# Side-chain replacements in an antibody Fv directed at thioredoxin TrxC

An arginine on a loop of thioredoxin TrxC, from Pseudomonadota, lay at the centre of the modelled binding site, where both chains of an antibody Fv converged on it. Every structure and outcome described here was computed, and none came from a binding measurement.

Target sequence: MSTSTLQLDCPHCHTTNRIPEARVNDGPRCGACKAPILSGAPLSLTQANFMPLARSLDKPLLVDFWAPWCAPCRSFAPTYSQVAQQRNDVVFAKVDTEAESFLGQQFGIRSIPTLALFKRGQELARISGALPASELGRWIDTASNS

Starting Fv: VH: QVQLQESGAEVMKPGASVKISCKATGYSFAYSIMEWVKQRPGHGLEWIGEIAIRLGSTYYNEKFKGKATFTADTSSNTAYMQLSSLTSEDSAVYYCARTYLSTTYWGQGTTLTVSS VL: DIELTQSPATLSVTPGDSVSLSCRASQSVLNNLHWYQQKSHESPRLLIKYASILASGIPSRFSGSGSGTDFTLSINSVETEDFGMYFCQQDRSRPLTFGGGTKLEIK

The predicted pose of the binder on its target:
């Protein structure tokens, strides 16, 4: 019935891709650079695609809420990207709260950076402040509860 | 200018339920969260939990699961907290609060007295 | 849950004195530690955010320091309007928690 599509910017080359919601779990690749859209680097999300993606994914969705003016956020970004390169069992995403202020307000983001883990559209856990890579990995594992 | 106006003081008997309201103005209520905080003399401040208004999703401090229930009405810009099965330990001042990027605005507080 | 322990419970001072209030967390909260003032019959008022950043409209005699587990609120010349309760609050992780408070009172 529904042929709803998501518009996602490739996290590797930044080309906008249109992906059917029904195929989001099929390992979609960028039409331009051929890289996986949902792995290897953090995906930038917007008000329009956040909840449709979060509800449609089989894997957990981890979101880094950040802003360009936030020095701790900028210092944390390389660590977040590094872990995103190493793990494909979680979809890594980020939300610029300056550009997407309603998303930050909607989720009650009180300080940045804040990490929030979602499964099937539901928030499972959050933590505010940066983490070293090893602690981030452990936090994801604990929050995912395997 | 953000303003949170809570409902008036309540006197209740043990075992009853009460619903405290918090009317918000001066910001985008639907695209926000509302927090609730309990303050008893001698026990300080306790965070009860929060509701994401548009999403309807809630998070409760474990201490208050089963005690507190959050709801909201976007047409009236009003958040609600229901407290059930009241005991004397529920006697306190209850605040609603809204925080965005480390700025917090508080309601004036609702005094609840539970007595036999 | 992250416990916050404030000390002392009460500080009795004369206007003009300088004071320091302590908040200690049971585990690291990085700089996710905020300070509030509450006067009798009033709602809490934010003083310091992120351990050290003065909130809008707060006099410069207030300052905050610390990170991780040990934090200090300093008042560099207490004025009569400063008497009341002070408490710290962390938002590193849920549930959010508050310290038990320090009462600042006139000697």
């Amino acid at each position: 019935m529904s042929t709803s599509t998501l518009q996602l910017d490739c996290p590797h080359c930044h080309t906008t891709n249109r992906i059917p919601e029904a195929r989001v779990n099929d390992g979609p690749r960028c039409g331009a650079c051929k890289a996986p859209i949902l792995s290897g680097a953090p995906l930038s999300l917007t008000q329009a695609n956040f909840m449709p993606l979060a509800r449609s994914l089989d894997k957990p969705l981890l979101v880094d809420f950040w802003a360009p003016w936030c020095a701790p956020c900028r210092s944390f970004a390389p660590t977040y990207s590094q872990v995103a390169q190493q793990r494909n069992d979680v979809v890594f995403a980020k939300v610029d709260t300056e550009a997407e202020s309603f998303l930050g307000q909607q989720f009650g983001i009180r300080s940045i950076p804040t990490l929030a883990l979602f499964k099937r559209g539901q928030e499972l856990a959050r933590i505010s402040g940066a983490l070293p890579a090893s602690e981030l990995g452990r936090w994801i594992d604990t929050a995912s509860n395997s | 200018q953000v303003q949170l106006q809570e409902s008036g003081a309540e006197v209740m008997k043990p075992g009853a339920s009460v619903k405290i309201s918090c009317k918000a103005t001066g910001y985008s209520f639907a695209y926000s969260i509302m927090e609730w905080v309990k303050q008893r003399p001698g026990h300080g401040l306790e965070w009860i939990g929060e509701i994401a208004i548009r999403l309807g999703s809630t998070y409760y401090n474990e201490k208050f699961k089963g005690k507190a229930t959050f709801t909201a009405d976007t047409s009236s810009n009003t958040a609600y907290m229901q407290l059930s099965s009241l005991t004397s330990e529920d006697s306190a001042v209850y605040y609603c609060a809204r925080t965005y990027l480390s700025t917090t605005y508080w309601g004036q507080g609702t005094t609840l007295t539970v007595s036999s | 849950d992250i416990e916050l322990t404030q000390s002392p419970a009460t500080l009795s001072v004369t206007p003009g004195d300088s004071v320091s209030l302590s908040c200690r967390a049971s585990q690291s909260v990085l700089n996710n530690l905020h300070w509030y003032q509450q006067k009798s019959h009033e709602s809490p008022r934010l003083l310091i955010k992120y351990a050290s950043i003065l909130a809008s409209g707060i006099p410069s005699r207030f300052s905050g320091s610390g990170s991780g587990t040990d934090f200090t609120l300093s008042i560099n010349s207490v004025e009569t309007e400063d008497f009341g309760m002070y408490f710290c609050q962390q938002d590193r992780s849920r549930p959010l928690t508050f310290g038990g408070g320090t009462k600042l009172e006139i000697k």

Residues are numbered sequentially along each chain, without an antibody numbering scheme. Antibody residues are marked VH or VL, and the remaining residues belong to TrxC.

In the starting model, the central arginine, Arg110, formed salt bridges with VH Glu35 and Glu50 and was flanked by VH Thr99, VL Asp91 and VL Leu96. On one side, VH covered the target helix spanning Ser101 to Phe107. On the other, VL met the strand ending at Ser128. Each mutant was made from, and compared with, the working design, meaning the best one found up to that point.

## CDR-L3 at the central arginine and the strand

Predicted affinity was lower for VL Leu96His. The leucine had rested against target Arg110, whereas the mutant could not be placed on the target with confidence. A polar imidazole may be a poorer neighbour than leucine for the aliphatic stem of an arginine.

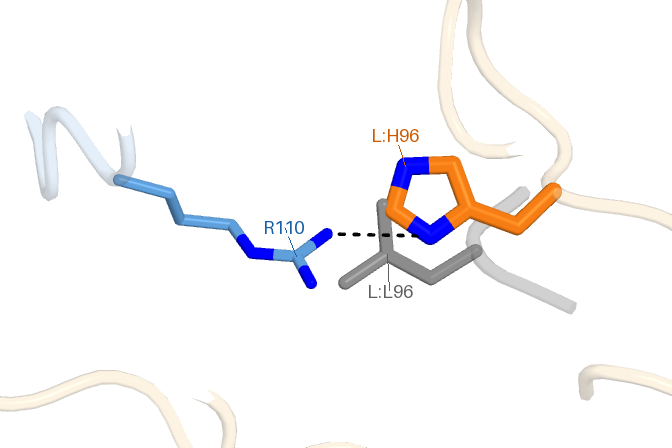
VL Leu96His beside target Arg110, with the old side chain in gray, the new one in orange and target residues in blue. Only one of the repeated predictions is pictured each time, with dashes for its possible hydrogen bonds; the discussion ignores those that don't recur across predictions.

VL Arg92Tyr was predicted to destabilize the complex. The arginine had lain against target Ile127 and hydrogen-bonded to the backbone of Ser128 and Ala130, while its own backbone paired with that of Ser128. No reliable binding mode emerged for the mutant. A rigid phenol probably cannot reproduce the reach and multiple donors of arginine.

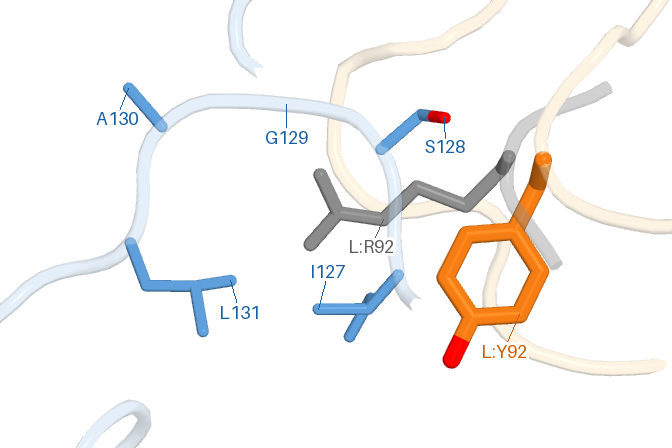
VL Arg92Tyr with target residues Ile127 to Leu131.

## CDR-H1 and CDR-H3 along the helix

Combining VH Tyr31Val with VH Tyr100Leu lowered predicted affinity. The two rings had covered target Phe102 and Gln105, respectively, and smaller aliphatic groups would offer the helix less surface. The mutant's position was uncertain, however, and the loss could not be assigned to either replacement.

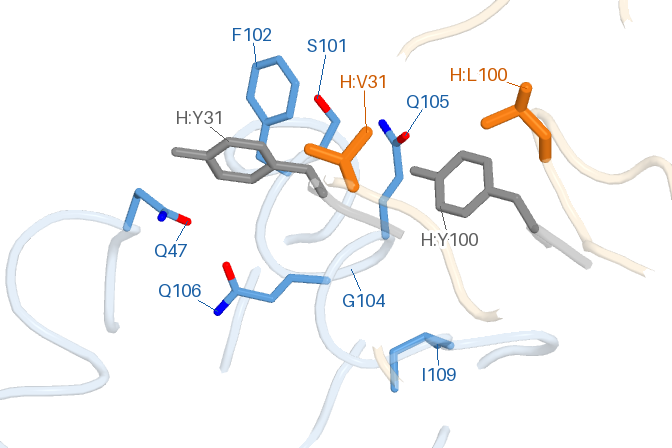
VH Tyr31Val and Tyr100Leu laid onto the earlier design's pose, near target Phe102, Gly104, Gln105 and Gln106.

The single replacement VH Tyr31Leu was also predicted to destabilize the complex. Its contacts could not be modelled reliably, but the result suggested that hydrophobicity alone was insufficient opposite target Phe102, where the tyrosine had supplied a broad aromatic face.

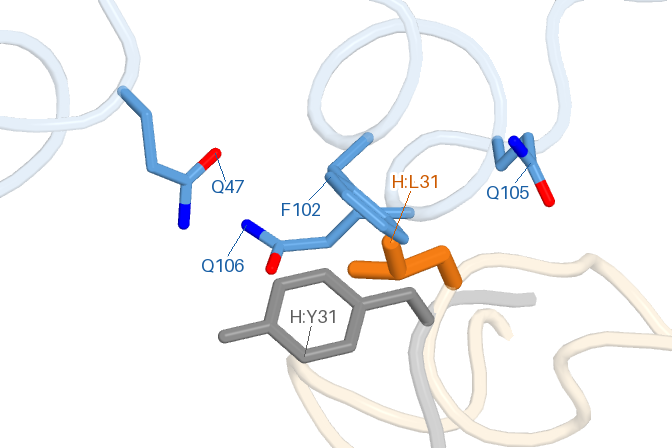
VH Tyr31Leu laid onto the earlier design's pose, near target Gln47, Phe102, Gln105 and Gln106.

## The heavy-chain loops at the arginine and helix

With VH Ser102Glu, in CDR-H3, predicted affinity was higher. The serine had only grazed target Arg110, while the glutamate formed a main-chain hydrogen bond with that residue's backbone. No salt bridge from the new carboxylate appeared, so the gain may have reflected how the loop settled more than charge pairing. Glu102 entered the working design.

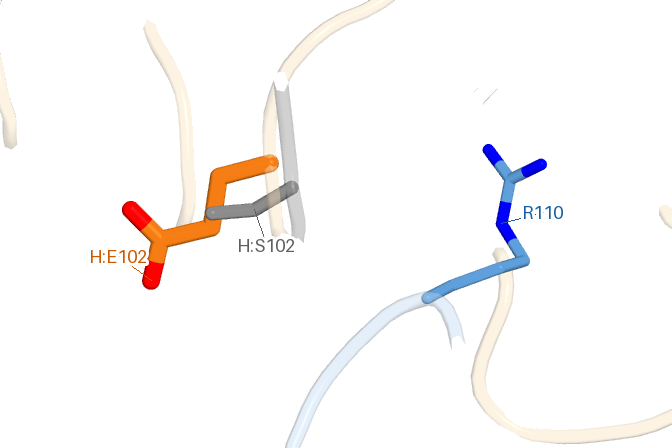
VH Ser102Glu beside target Arg110.

VH Leu55Trp, in CDR-H2, gave a lower predicted affinity. The indole kept the leucine's contacts with target Gln106 and Phe107 and added Met51. Elsewhere, VH Arg54 lost its hydrogen bond to Gln106, and Arg110 lost both its backbone bond with VH Glu102 and its contact with VL Leu96. The extra bulk seemed to be accommodated at the expense of other interactions in this background.

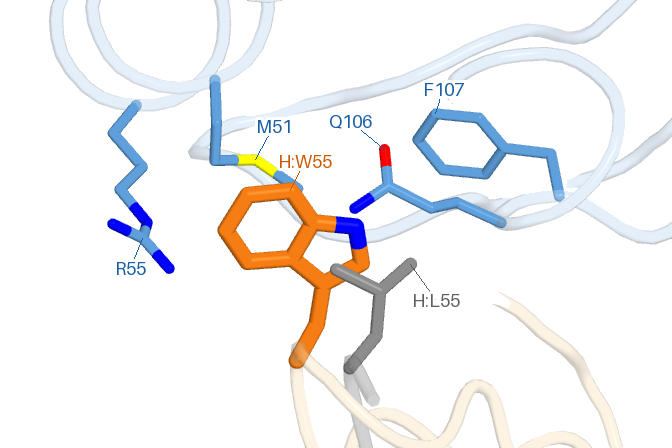
VH Leu55Trp with target Met51, Arg55, Gln106 and Phe107.

## CDR-H3 and CDR-L3 across the centre of the site

The double mutant VH Thr99Trp with VL Arg92Val was predicted to destabilize the complex severely. The threonine had touched and hydrogen-bonded to target Arg110, and the VL arginine had bound the backbone of Ser128 and Ala130. An indole could crowd the first site, and valine has no side-chain donors for the second. With no trustworthy model of the mutant, both explanations remained tentative and their shares unknown.

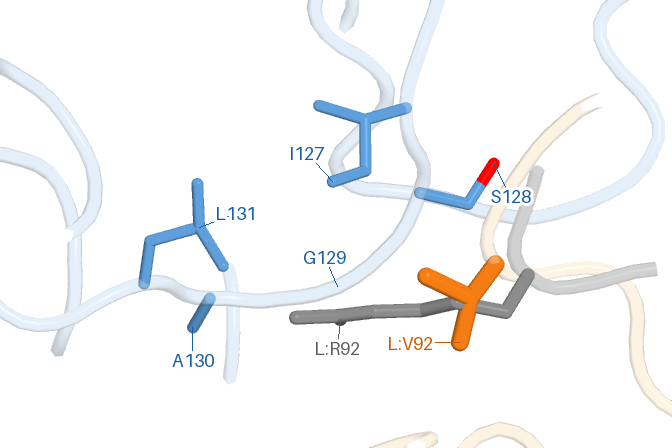
VL Arg92Val with target residues Ile127 to Leu131.

Predicted affinity fell sharply with VH Tyr100Trp. In the working design, the tyrosine fitted against target Gly104, Gln105 and Ile109, but the mutant's orientation was left unresolved. Aromatic character was apparently not enough, perhaps because the wider indole did not fit so close to the helix backbone.

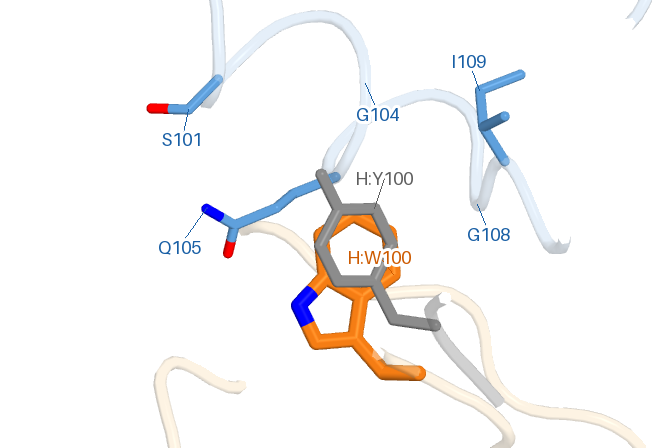
VH Tyr100Trp laid onto the earlier design's pose, near target Gly104, Gln105, Gly108 and Ile109.

VL Asp91Ser together with VL Arg92Gly yielded a lower predicted affinity. The pair removed a carboxylate that by then formed a salt bridge with target Arg110, along with the side chain that reached Ile127, Ser128 and Ala130. Either loss could have mattered, and the mutant was not modelled with enough confidence to show what remained.

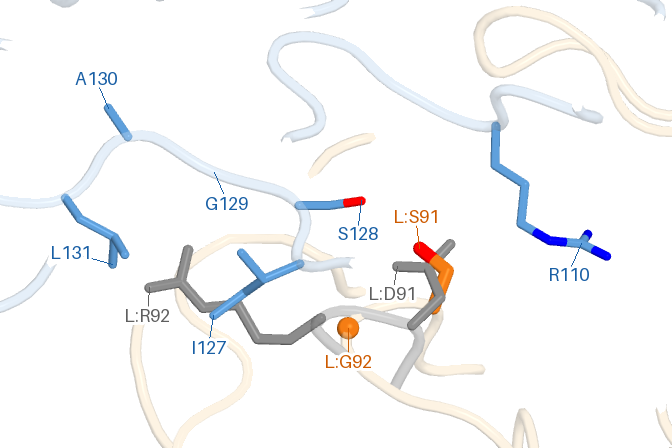
VL Asp91Ser and Arg92Gly with target Arg110 and residues Ile127 to Leu131.

## CDR-H2 at the helix and CDR-H3 at the loop

VH Arg54Tyr combined with VH Leu55Trp was predicted to stabilize the complex. The arginine's hydrogen bond to target Gln106 gave way to tyrosine packing on Phe102 and Gln106. The tryptophan extended the leucine's contacts to Met51 and Phe102, retaining Gln106 and Phe107. Both new residues hydrogen-bonded to Gln106 through their backbones, and VH Tyr31 and Ala52 also gained contacts with that glutamine.

Because Trp55 alone had been unfavorable in the same background, its value evidently depended on its neighbour. The two rings may have seated together on this largely hydrophobic patch, although Tyr54 was never examined alone. Both replacements were carried forward.

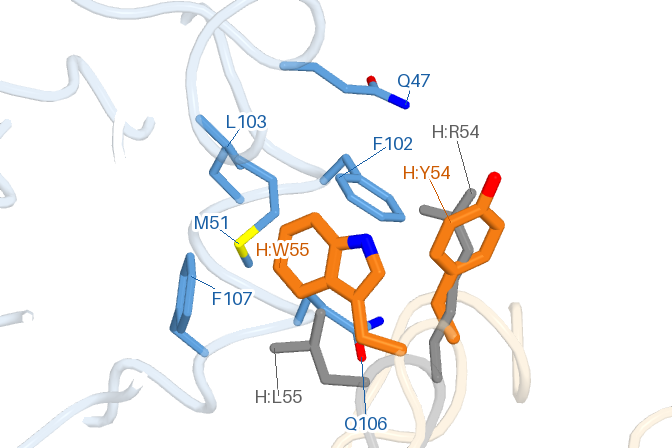
VH Arg54Tyr and Leu55Trp with target Met51, Phe102, Leu103, Gln106 and Phe107.

The reversion VH Glu102Ser raised predicted affinity further. Serine preserved the main-chain bond with target Arg110 and added a hydroxyl bond to the same residue's backbone. At Gln106, VH Tyr31 traded one hydrogen bond for packing, while VH Ala52 and Ile53 lost contacts. The preference at VH position 102 thus seemed to depend on context, with each favorable replacement adding a bond to the Arg110 backbone. The working design took back the serine.

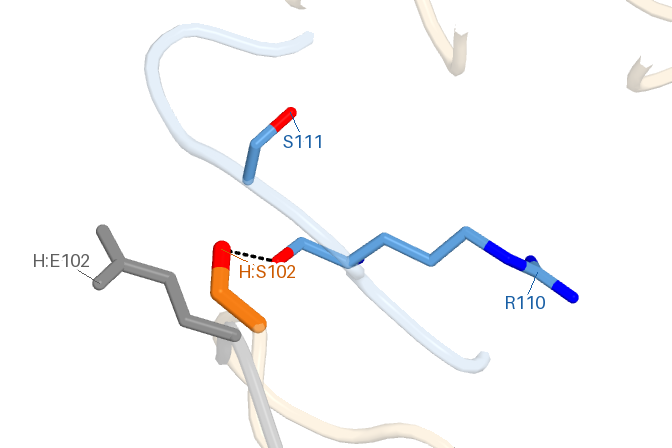
VH Glu102Ser with target Arg110 and Ser111.

## Polar contacts around the loop and strand

For VL Asn32Lys, in CDR-L1, predicted affinity was much lower. Lysine retained both the hydrogen bond to target Ser111 and the contact with Ser128, so local contacts did not explain the result. VL Tyr50 gained a bond to the Arg110 backbone, but VH Arg98, Tyr100 and Leu101 lost interactions with Gln105, Gly104 and Ile109, respectively. The longer, charged side chain may have shifted the fit of CDR-H3.

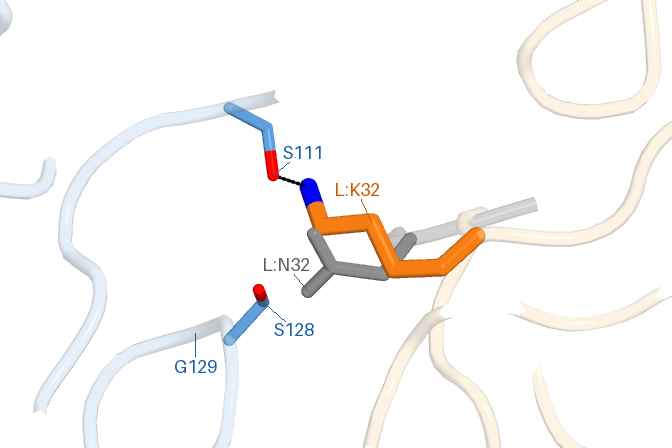
VL Asn32Lys with target Ser111, Ser128 and Gly129.

Strong destabilization was predicted for VH Tyr100Glu. The ring's packing on target Gly104 and Gln105 disappeared, leaving the glutamate only marginally in touch with Arg110. VH Leu101 gained contacts with Arg110 and Ser111, and VL Tyr50 bonded to the Arg110 backbone. However, hydrogen bonds from VH Arg98 to Gln105, VH Leu101 to Ile109 and VH Ser102 to Arg110 were lost. Taken with the tryptophan mutant, this suggested that a ring of tyrosine's size helped hold CDR-H3 in place.

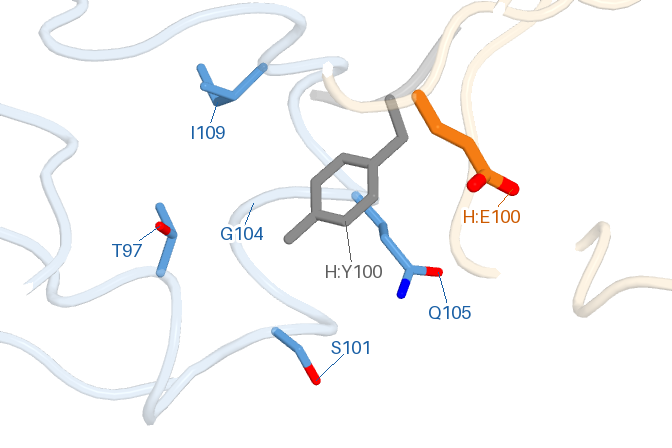
VH Tyr100Glu with target Thr97, Ser101, Gly104, Gln105 and Ile109.

VL Arg94His, in CDR-L3, led to a large drop in predicted affinity. The arginine had formed a salt bridge with target Glu123, despite lying near the like charges of Arg110 and Arg126. Histidine kept the packing on Arg126 and paired with its backbone, but offered Glu123 only a hydrogen bond. VL Ser93 and Tyr50 gained contacts, VL Asn32 lost its contact with Ser128, and VH Glu50 now lay close to Glu123. The arginine's charge had probably buffered these two acids, outweighing any repulsion it incurred.

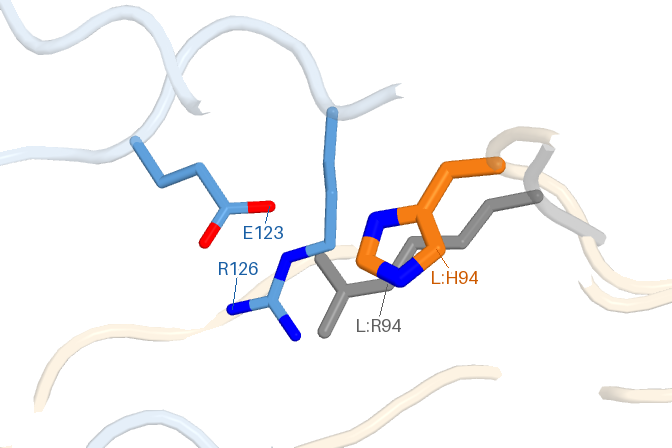
VL Arg94His with target Glu123 and Arg126.

## The final complex and the preferences of the site

The best design overall differed from the start only by VH Arg54Tyr and Leu55Trp, with VH position 102 back at serine. Its predicted affinity was much higher than that of the starting Fv, and its interface was modelled with confidence.

Final Fv: VH: QVQLQESGAEVMKPGASVKISCKATGYSFAYSIMEWVKQRPGHGLEWIGEIAIYWGSTYYNEKFKGKATFTADTSSNTAYMQLSSLTSEDSAVYYCARTYLSTTYWGQGTTLTVSS VL: DIELTQSPATLSVTPGDSVSLSCRASQSVLNNLHWYQQKSHESPRLLIKYASILASGIPSRFSGSGSGTDFTLSINSVETEDFGMYFCQQDRSRPLTFGGGTKLEIK

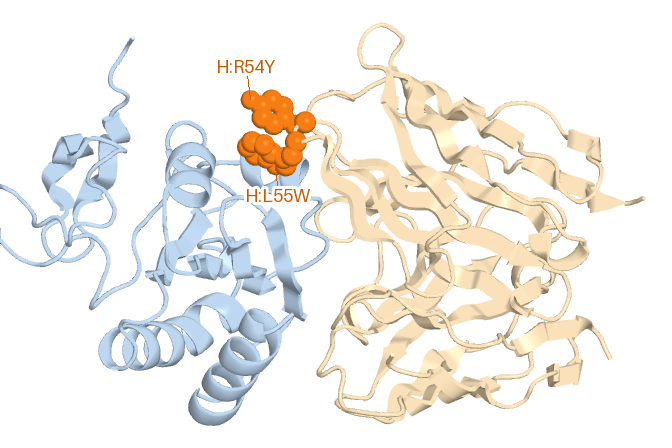
The whole final complex, with TrxC in pale blue, the Fv in pale orange and the side chains that differ from the start as orange spheres.

At the centre, the predictions favored surrounding target Arg110 with acids and compact side chains. VH Glu35 and Glu50, which were never varied, supplied the salt bridges, while VH Thr99, VL Asp91 and VL Leu96 provided packing. VH Leu101 and Ser102 bound the backbone of the target loop, and VL Asn32 offered a short, neutral partner for Ser111.

Along the helix, the predictions favored tyrosine at VH positions 31 and 100, and the VH Tyr54 and Trp55 pair over target Met51, Gln106 and Phe107. At the strand, they favored arginine at VL position 92 for backbone hydrogen bonds and at VL position 94 for the charge of Glu123.

The computed outcomes argued against removing these rings or arginines, enlarging VH Tyr100, placing histidine at VL position 96 or lysine at VL position 32, and introducing VH Trp55 while Arg54 remained beside it.